The target is a methyltransferase type 11 domain-containing protein from the TACK group of archaea, possibly a single domain of it. Its site combines exposed strands, a neighboring helical stretch and a loop, and the binder is an 84-residue minibinder.

Target sequence: MLDLLNKIFIWLQRWVQGIPSGLAHLYDRLATRYLEPSYEHIVEELRDKTSGEGLIVEVGCGTGKLLLKIAETLKPMSVMGIDISRAMIELSKRNLSRSRSRGLVDLILADAHNMPIRNQCVDLILSTSTLHHIRQPKRFFDECARVLKEDGEAWIYEFSHDAEYEDLRAIKTPRIFLKILAALHGIPRRIFEKGYIKKALENGGYRYKISYQGAVTKLILGKT

Starting binder: MTEKEKKLFKKMADFLSEYGGIYFVPDEEDIDDPEFIAKKVKRIFEVSSEEDLLNLLDKNSDNFSDEEYEELAEFIIEFAKKYV

A model of the two together, with the target as the first chain:
């Protein structure tokens, strides 16, 4: 019977979104270890892609760990974090306040479907483990395209349970354990179906590329 | 900056934080530092449209006296002339 698992699942989702502070750190460590891309790898990709100037926006910035790493390693890039959760913004402020690079970072409490950012001013959008919370993927992609400069890109990373078995073995994590964590993370199954994300993209007029990096989908979205 | 400019940047920062959902991450020694506040407000104005800022003010107009409303509206309009 799935009833107990559904109760645990709902409880953990509430826990993540309205967290008592001590338990948020445990969840963050587990999600980071098993479901998220390496922030070190993302920063290396950014260094190869960017000139070290301009604006990076992270949608779904969570506790600010990626924001901090970018601000500390890719100076003088300006960085903005967007999150809909006040609790995440507060945690991000705490983490960032200890850095000498905190002056390069701003935080915005906002819905990703309607970013308070003008057209064509962002060089790069990052989003990690956030797409599964997005109720209207096409509207989110439209907002990304709207705020991006003509040559700007959005890099969107999300766990994909349709990753091939060999990809899972390469990360040395049992497939069943990844499925359990993905279910607890609240990822709808339709996000992992081939074609779902493609359907949201096909009528939008975007240039895009989808690839799999271990258990993680990387979507690169650009303007036409 | 003049004392009038410092006060006005502070009022705008408070408006953006209270009604705009914008959180500035201060240095430990820079809490309430007028130069830090001005830098952050200017950064937000570089990525925000004048129309969106005026609409935000209008939506919250009942929370301001007429004098406060006019002061903030003038700031938004004049800032665009200086930096656009």

All structures and changes in binding described here are computed predictions, not experimental observations.

## Trial 1: position 47

What happens with asparagine in place of Val47? This valine, in the binder's second helix, packs against the target's Met80 and Cys121 and shares a backbone hydrogen bond with Arg118.

The variant is predicted to bind far worse, and no reliable pose emerges. A polar amide probably suits this greasy patch poorly.

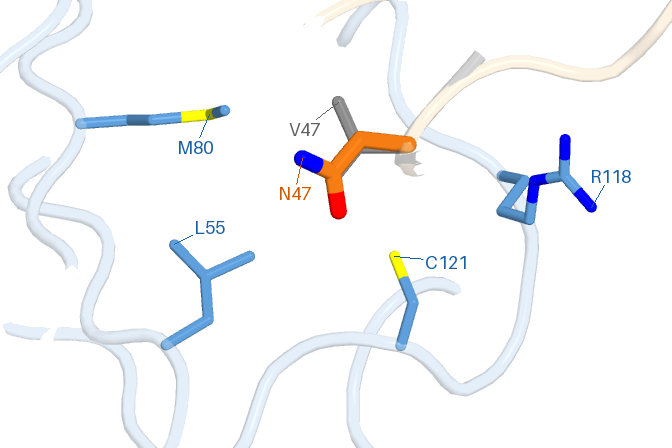
Asparagine in place of Val47, overlaid on the earlier pose near the target's Met80, Arg118 and Cys121, with the old side chain gray, the new one orange and target residues blue. Here and below, any dashes link polar atoms that lie close in one sampled model; the text counts only contacts that most of the models share.

## Trial 2: positions 40 and 47

How about leucine in place of Val47, with glutamine in place of Lys40? The lysine, in the same helix, forms a salt bridge with the target's Asp106 and hydrogen bonds to the backbone of Gly103 and Val105.

The pair ranks far worse, and the model cannot place it with confidence. Lost charge, added bulk or both could be responsible.

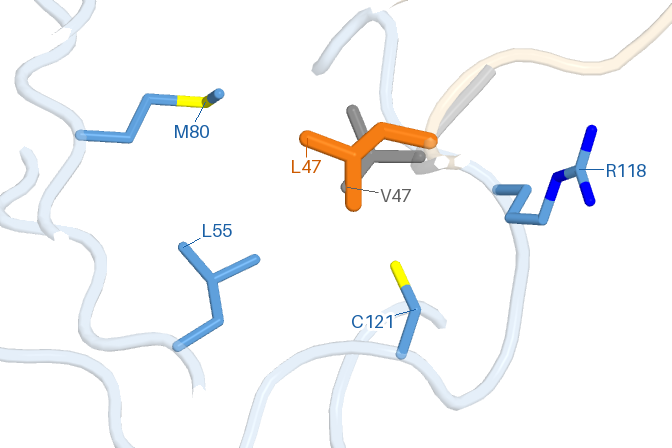
Leucine in place of Val47, near the target's Met80, Arg118 and Cys121.

## Trial 3: position 12

What does phenylalanine in place of Met12 do? The methionine lies in the binder's first helix and has no lasting contact with the target.

The mutation is predicted to be very helpful, and this design becomes the current lead. Phe12 also stays clear of the target. The binder's Val47 gains packing against the target's Ile117, while its Phe45 and Ser48 lose backbone hydrogen bonds to Arg118. These shifts hardly explain the gain; better packing within the binder is one possibility.

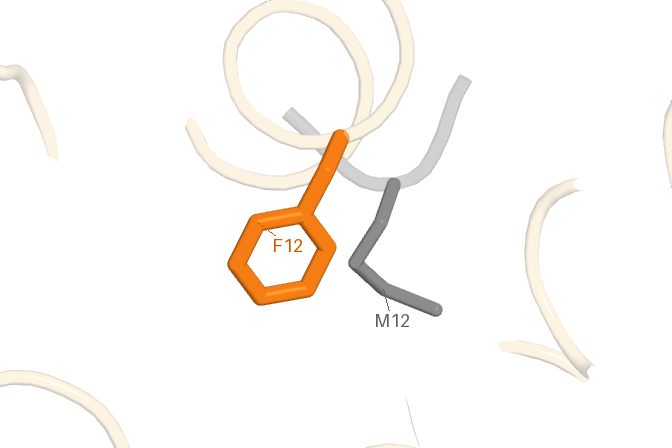
Phenylalanine in place of Met12, with no target residue near enough to draw.

## Trial 4: positions 43 and 47

What follows from glutamate in place of Arg43 and isoleucine in place of Val47? The arginine, in the second helix, packs against and hydrogen bonds to the target's Ser78; the valine touches Met80, Ile117 and Cys121.

This variant scores far below the current lead, with no dependable pose. Glutamate may be repelled by the target's nearby Asp106, and isoleucine may crowd the valine's niche.

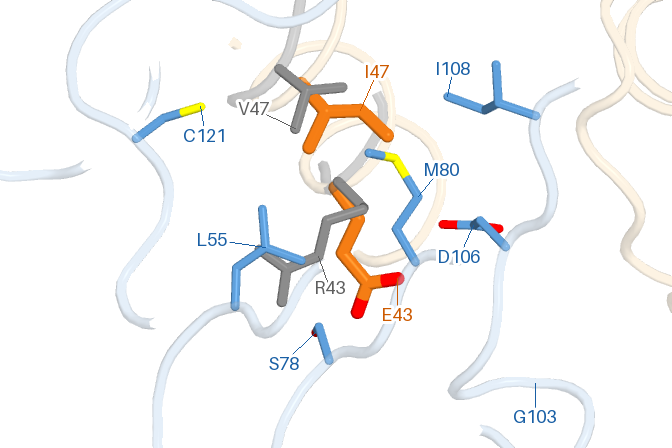
Glutamate in place of Arg43 and isoleucine in place of Val47, near the target's Ser78, Met80, Asp106 and Cys121.

## Trial 5: positions 46 and 48

How does the binder fare with lysine in place of Glu46 and leucine in place of Ser48? The glutamate's backbone hydrogen bonds to the target's Arg118, and the serine, in the loop after the second helix, grazes Pro116 and Arg118.

It ranks better, and both mutations are carried forward. The new residues make much the same contacts. The binder's Phe45 regains its backbone bond to Arg118, though its Lys40 loosens its hold on the target's Gly103 and Asp106. The restored bond may help, but neither mutation can be credited alone.

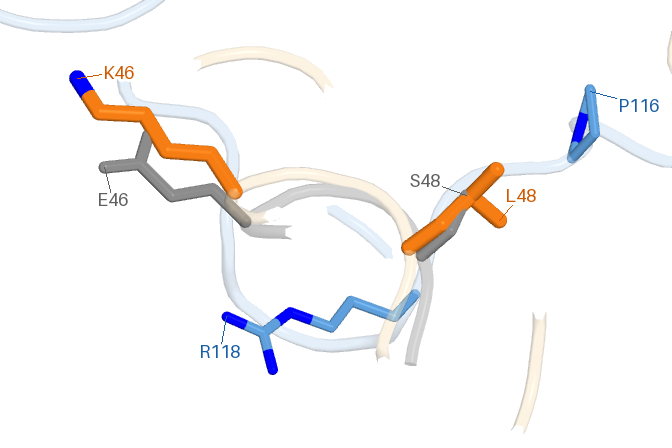
Lysine in place of Glu46 and leucine in place of Ser48, beside the target's Pro116 and Arg118.

## Trial 6: positions 25 and 30

What about arginine in place of Val25 and tryptophan in place of Asp30? In the binder's long loop, the valine packs against the target's Lys93, Leu96, Ser97 and Leu107, and the aspartate pairs with Arg102.

The result is expected to be a far weaker binder, and its pose is uncertain. Putting positive charge near the target's Lys93 and removing a salt bridge could each hurt.

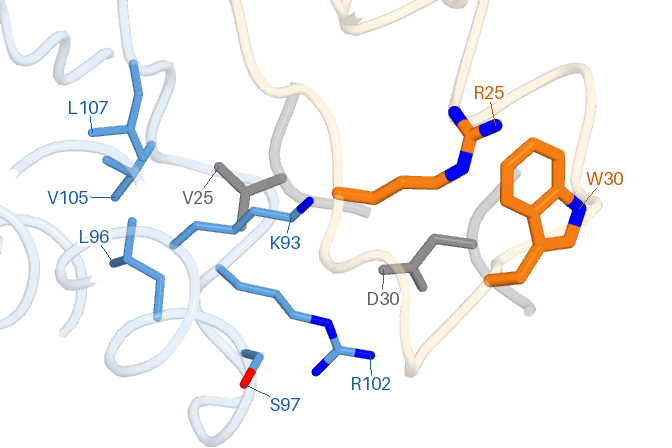
Arginine in place of Val25 and tryptophan in place of Asp30, near the target's Lys93, Leu96 and Arg102.

## Trial 7: positions 36 and 46

What comes of proline in place of Phe36 and arginine in place of Lys46? Both sit in the second helix, where the phenylalanine rests on the target's Arg102 and Gly103 and the lysine's backbone bonds to Arg118.

The combination is predicted to be very harmful. Arg46 keeps its bond and reaches the target's Leu55, but Pro36 makes no steady contact, and the binder's Asp27 loses its salt bridge to Arg102. Proline, which disrupts helices, is the likelier cause, though it is not tested alone.

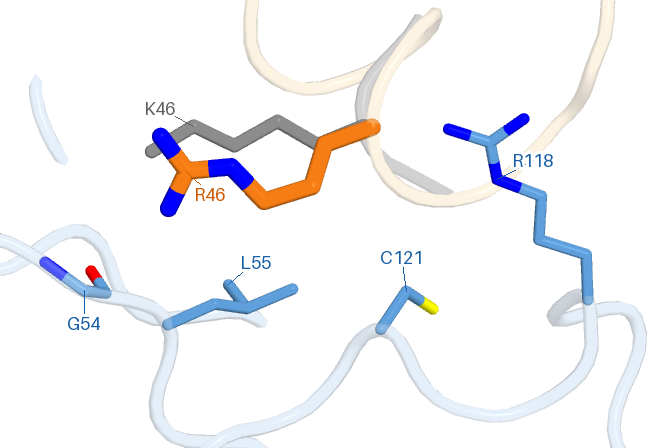
Arginine in place of Lys46, near the target's Leu55 and Arg118.

## Trial 8: position 49

What is the effect of proline in place of Ser49? This loop serine only brushes the target's Arg118.

The design ranks far worse. Pro49 packs against Arg118, while the binder's Tyr23 loses packing with the target's Leu107. Proline's rigid backbone may distort the loop, outweighing the closer contact.

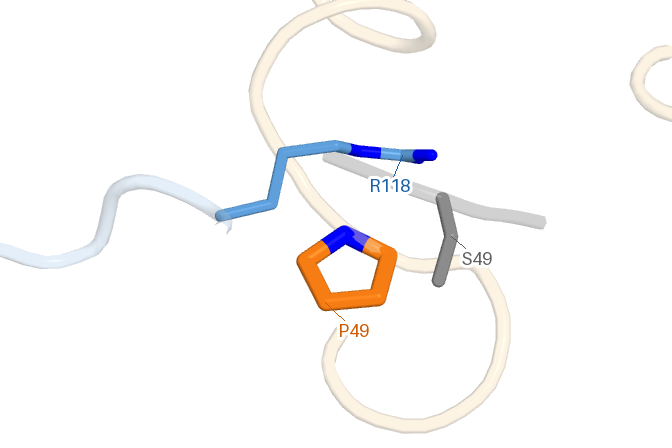
Proline in place of Ser49, beside the target's Arg118.

## Trial 9: positions 21 and 30

How do phenylalanine in place of Gly21 and glutamine in place of Asp30 fare? The loop glycine shares a backbone hydrogen bond with the target's Leu109; the aspartate pairs with Arg102.

Together they score far below the current lead. Phe21 keeps its bond, adds one to the target's Ile108 and packs against Pro116, but Gln30 has no steady partner. The lost salt bridge may outweigh those gains, or the ring may itself be unwelcome.

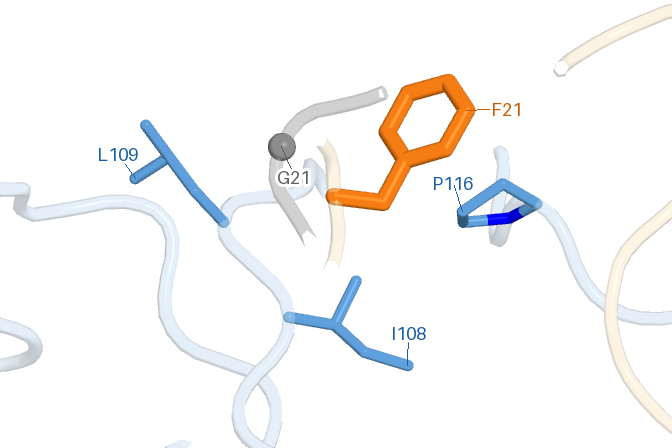
Phenylalanine in place of Gly21, near the target's Ile108, Leu109 and Pro116.

## Trial 10: positions 23 and 43

What happens with glutamine in place of Tyr23 and lysine in place of Arg43? The loop tyrosine hydrogen bonds to the target's Arg86 and packs against Ile89, Lys93 and Leu107. The arginine now spans the target's Ser78, Met80, Gly103, Leu104 and Asp106.

The variant is predicted to bind worse. Gln23 keeps the backbone bond to the target's Leu107 and hydrogen bonds to Lys93, but lacks the ring's packing. Lys43 retains the Asp106 salt bridge while trading hydrogen bonds with Ser78 and Gly103 for ones to the Val79 and Leu104 backbone. Either loss could matter.

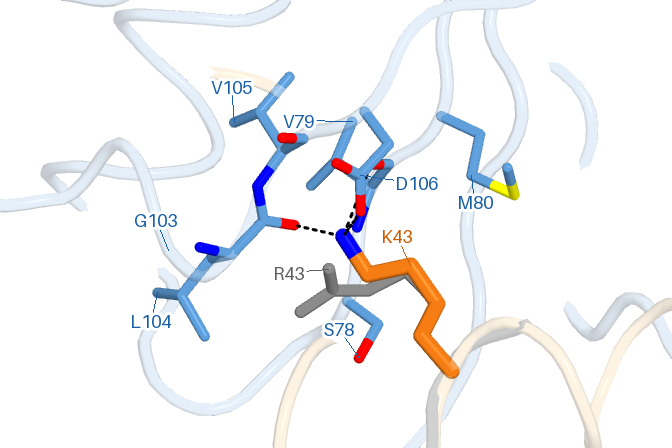
Lysine in place of Arg43, near the target's Ser78, Met80 and Asp106.

## Trial 11: positions 10 and 24

What about arginine in place of Lys10 and leucine in place of Phe24? The lysine, in the first helix, has no steady target contact; the loop phenylalanine packs against the target's Asp106.

This design is expected to be a stronger binder and becomes the current lead. Arg10 stays off the target, and Leu24 only skims Arg102, Val105 and Asp106. The binder's Arg43 gains the target's Leu55, while its Val25 loses Leu107. The contacts offer no clear explanation.

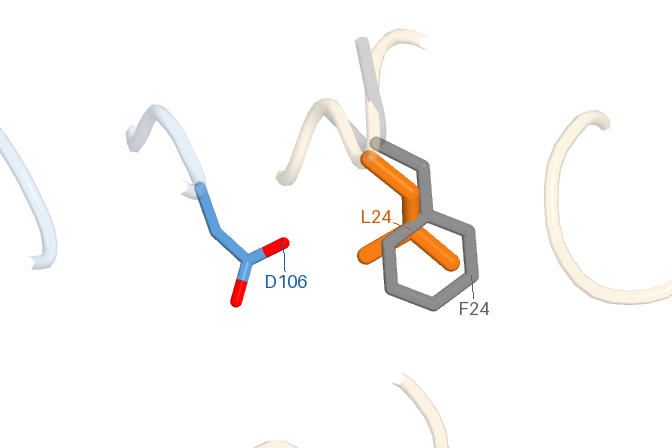
Leucine in place of Phe24, beside the target's Asp106.

## Trial 12: position 23

What does arginine in place of Tyr23 do? The tyrosine still bonds to the target's Arg86 and lies against Ile89, Lys93 and Leu107.

The mutation is predicted to be very harmful. Arg23 keeps the Leu107 contacts but loses the rest and puts positive charge near Arg86. As with glutamine, the missing ring probably costs packing, here compounded by repulsion.

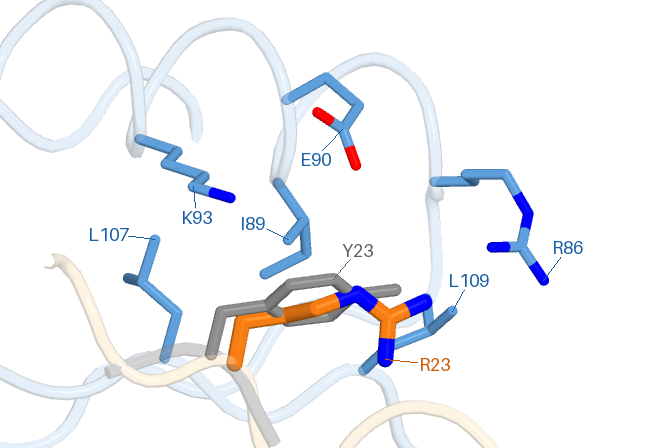
Arginine in place of Tyr23, near the target's Arg86, Ile89, Lys93 and Leu107.

## Trial 13: position 30

What is the effect of asparagine in place of Asp30, the loop residue that pairs with the target's Arg102?

The variant ranks far worse. Asn30 makes no steady contact, and the binder's loop shifts: Val25 leaves the target's Leu96 and Ser97, Pro26 meets Leu96 and Arg102, and Glu28 pairs with Lys93. Asparagine is nearly aspartate's size, so charge appears to be what matters, consistent with the tryptophan and glutamine trials.

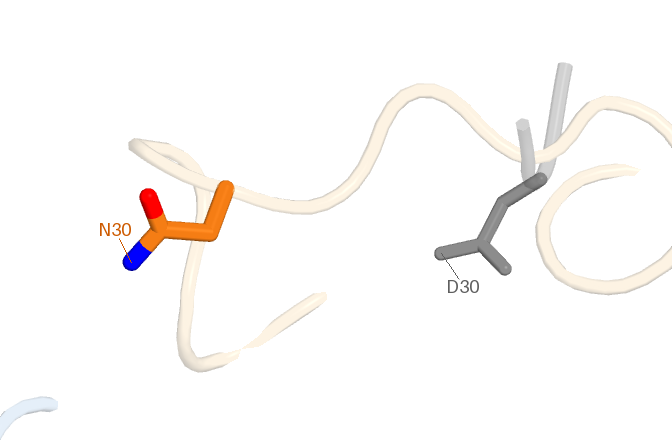
Asparagine in place of Asp30, with the old binder overlaid on the new pose and no target residue near enough to draw.

## Trial 14: positions 21 and 44

What follows from tyrosine in place of Gly21 and methionine in place of Ile44? The glycine bonds to the target's Leu109 backbone, and the isoleucine, in the second helix, grazes Met80.

The pair scores far below the current lead. Tyr21 packs against the target's Arg86 and Leu109, and Met44 against Met80 and Asp106. However, the binder's Arg43 loses the target's Leu55 and Met80, and its Val47 loses Cys121. The new side chains may displace better contacts.

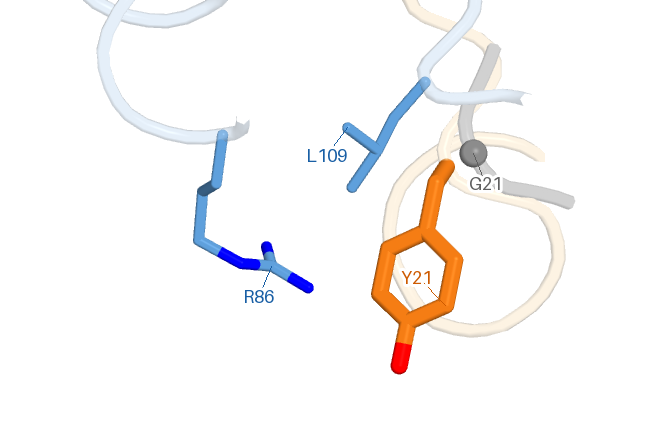
Tyrosine in place of Gly21, near the target's Arg86 and Leu109.

## Trial 15: positions 22 and 43

How about leucine in place of Ile22, with lysine in place of Arg43? The loop isoleucine packs against the target's Ile108, while the arginine stretches from Leu55 and Ser78 to Asp106.

This design is predicted to bind far worse. Leu22 makes only glancing contacts, and Lys43 again keeps its salt bridge but drops the hydrogen bonds to the target's Ser78 and Gly103. Both mutations preserve chemical character, so side-chain shape seems to count at one or both positions.

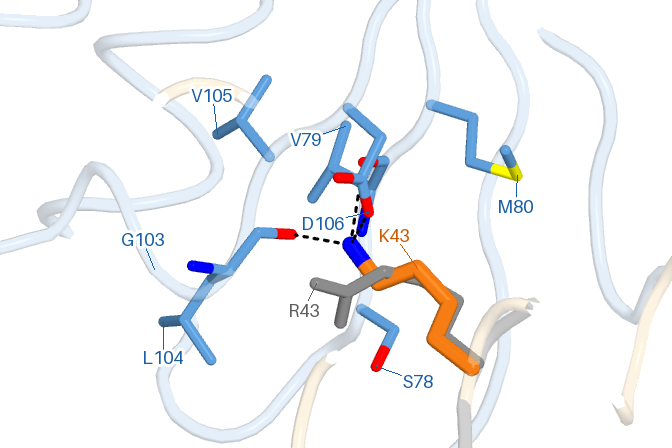
Lysine in place of Arg43, near the target's Ser78, Gly103 and Asp106.

## Trial 16: positions 21 and 40

What comes of lysine in place of Gly21 and phenylalanine in place of Lys40? The glycine bonds to the target's Leu109, while Lys40 pairs with Asp106 and hydrogen bonds to the Arg102 and Val105 backbone.

The variant ranks far worse. Lys21 keeps its backbone bond but brings like charge near the target's Arg86, and Phe40 merely rests on Asp106. Repulsion and lost polar contacts may both contribute.

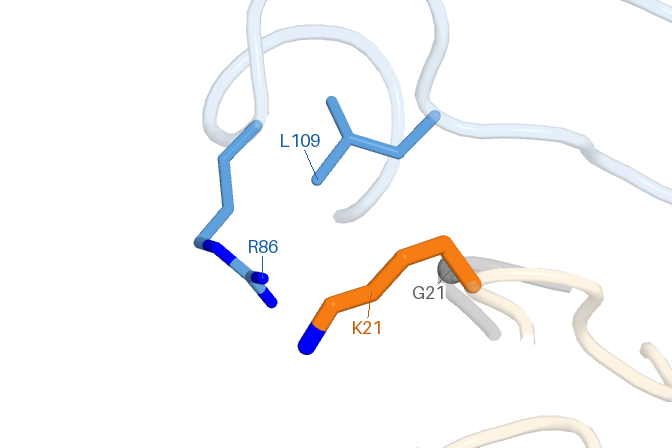
Lysine in place of Gly21, near the target's Arg86 and Leu109.

## What this target wants

The best design comes from trial 11 and is predicted to bind far better than the start, with a confidently modelled interface. It carries Arg10, Phe12, Leu24, Lys46 and Leu48.

Final binder: MTEKEKKLFRKFADFLSEYGGIYLVPDEEDIDDPEFIAKKVKRIFKVLSEEDLLNLLDKNSDNFSDEEYEELAEFIIEFAKKYV

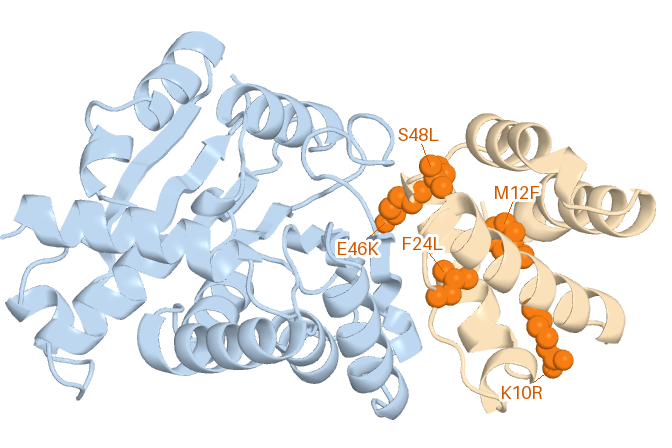
The final complex, with the target pale blue, the binder pale orange and side chains that differ from the start as orange spheres.

The predictions favor a binder loop that pairs its backbone with the target's Leu107 and Leu109. That loop does best with glycine at 21, isoleucine at 22 against the target's Ile108, tyrosine at 23 against Arg86, Ile89 and Lys93, and valine at 25 against Leu96. Negative charges at 27 and 30 meet the target's Arg102.

In the binder's second helix, they favor phenylalanine at 36, lysine at 40 and arginine at 43 for the target's Arg102 to Asp106 stretch. A compact valine at 47 fits against the target's Met80, Ile117 and Cys121, while the backbone of positions 45 to 47 bonds to Arg118. The evidence is firmest for Tyr23, Asp30 and Val47, each mutated alone.

The predictions disfavor positive charge near the target's Arg86, lost salt bridges, a polar residue at 47 and proline at 49 or, less certainly, 36. Extra contacts alone do not make a better design: the predicted gains here come from changing side chains at the fringe of the interface or away from it.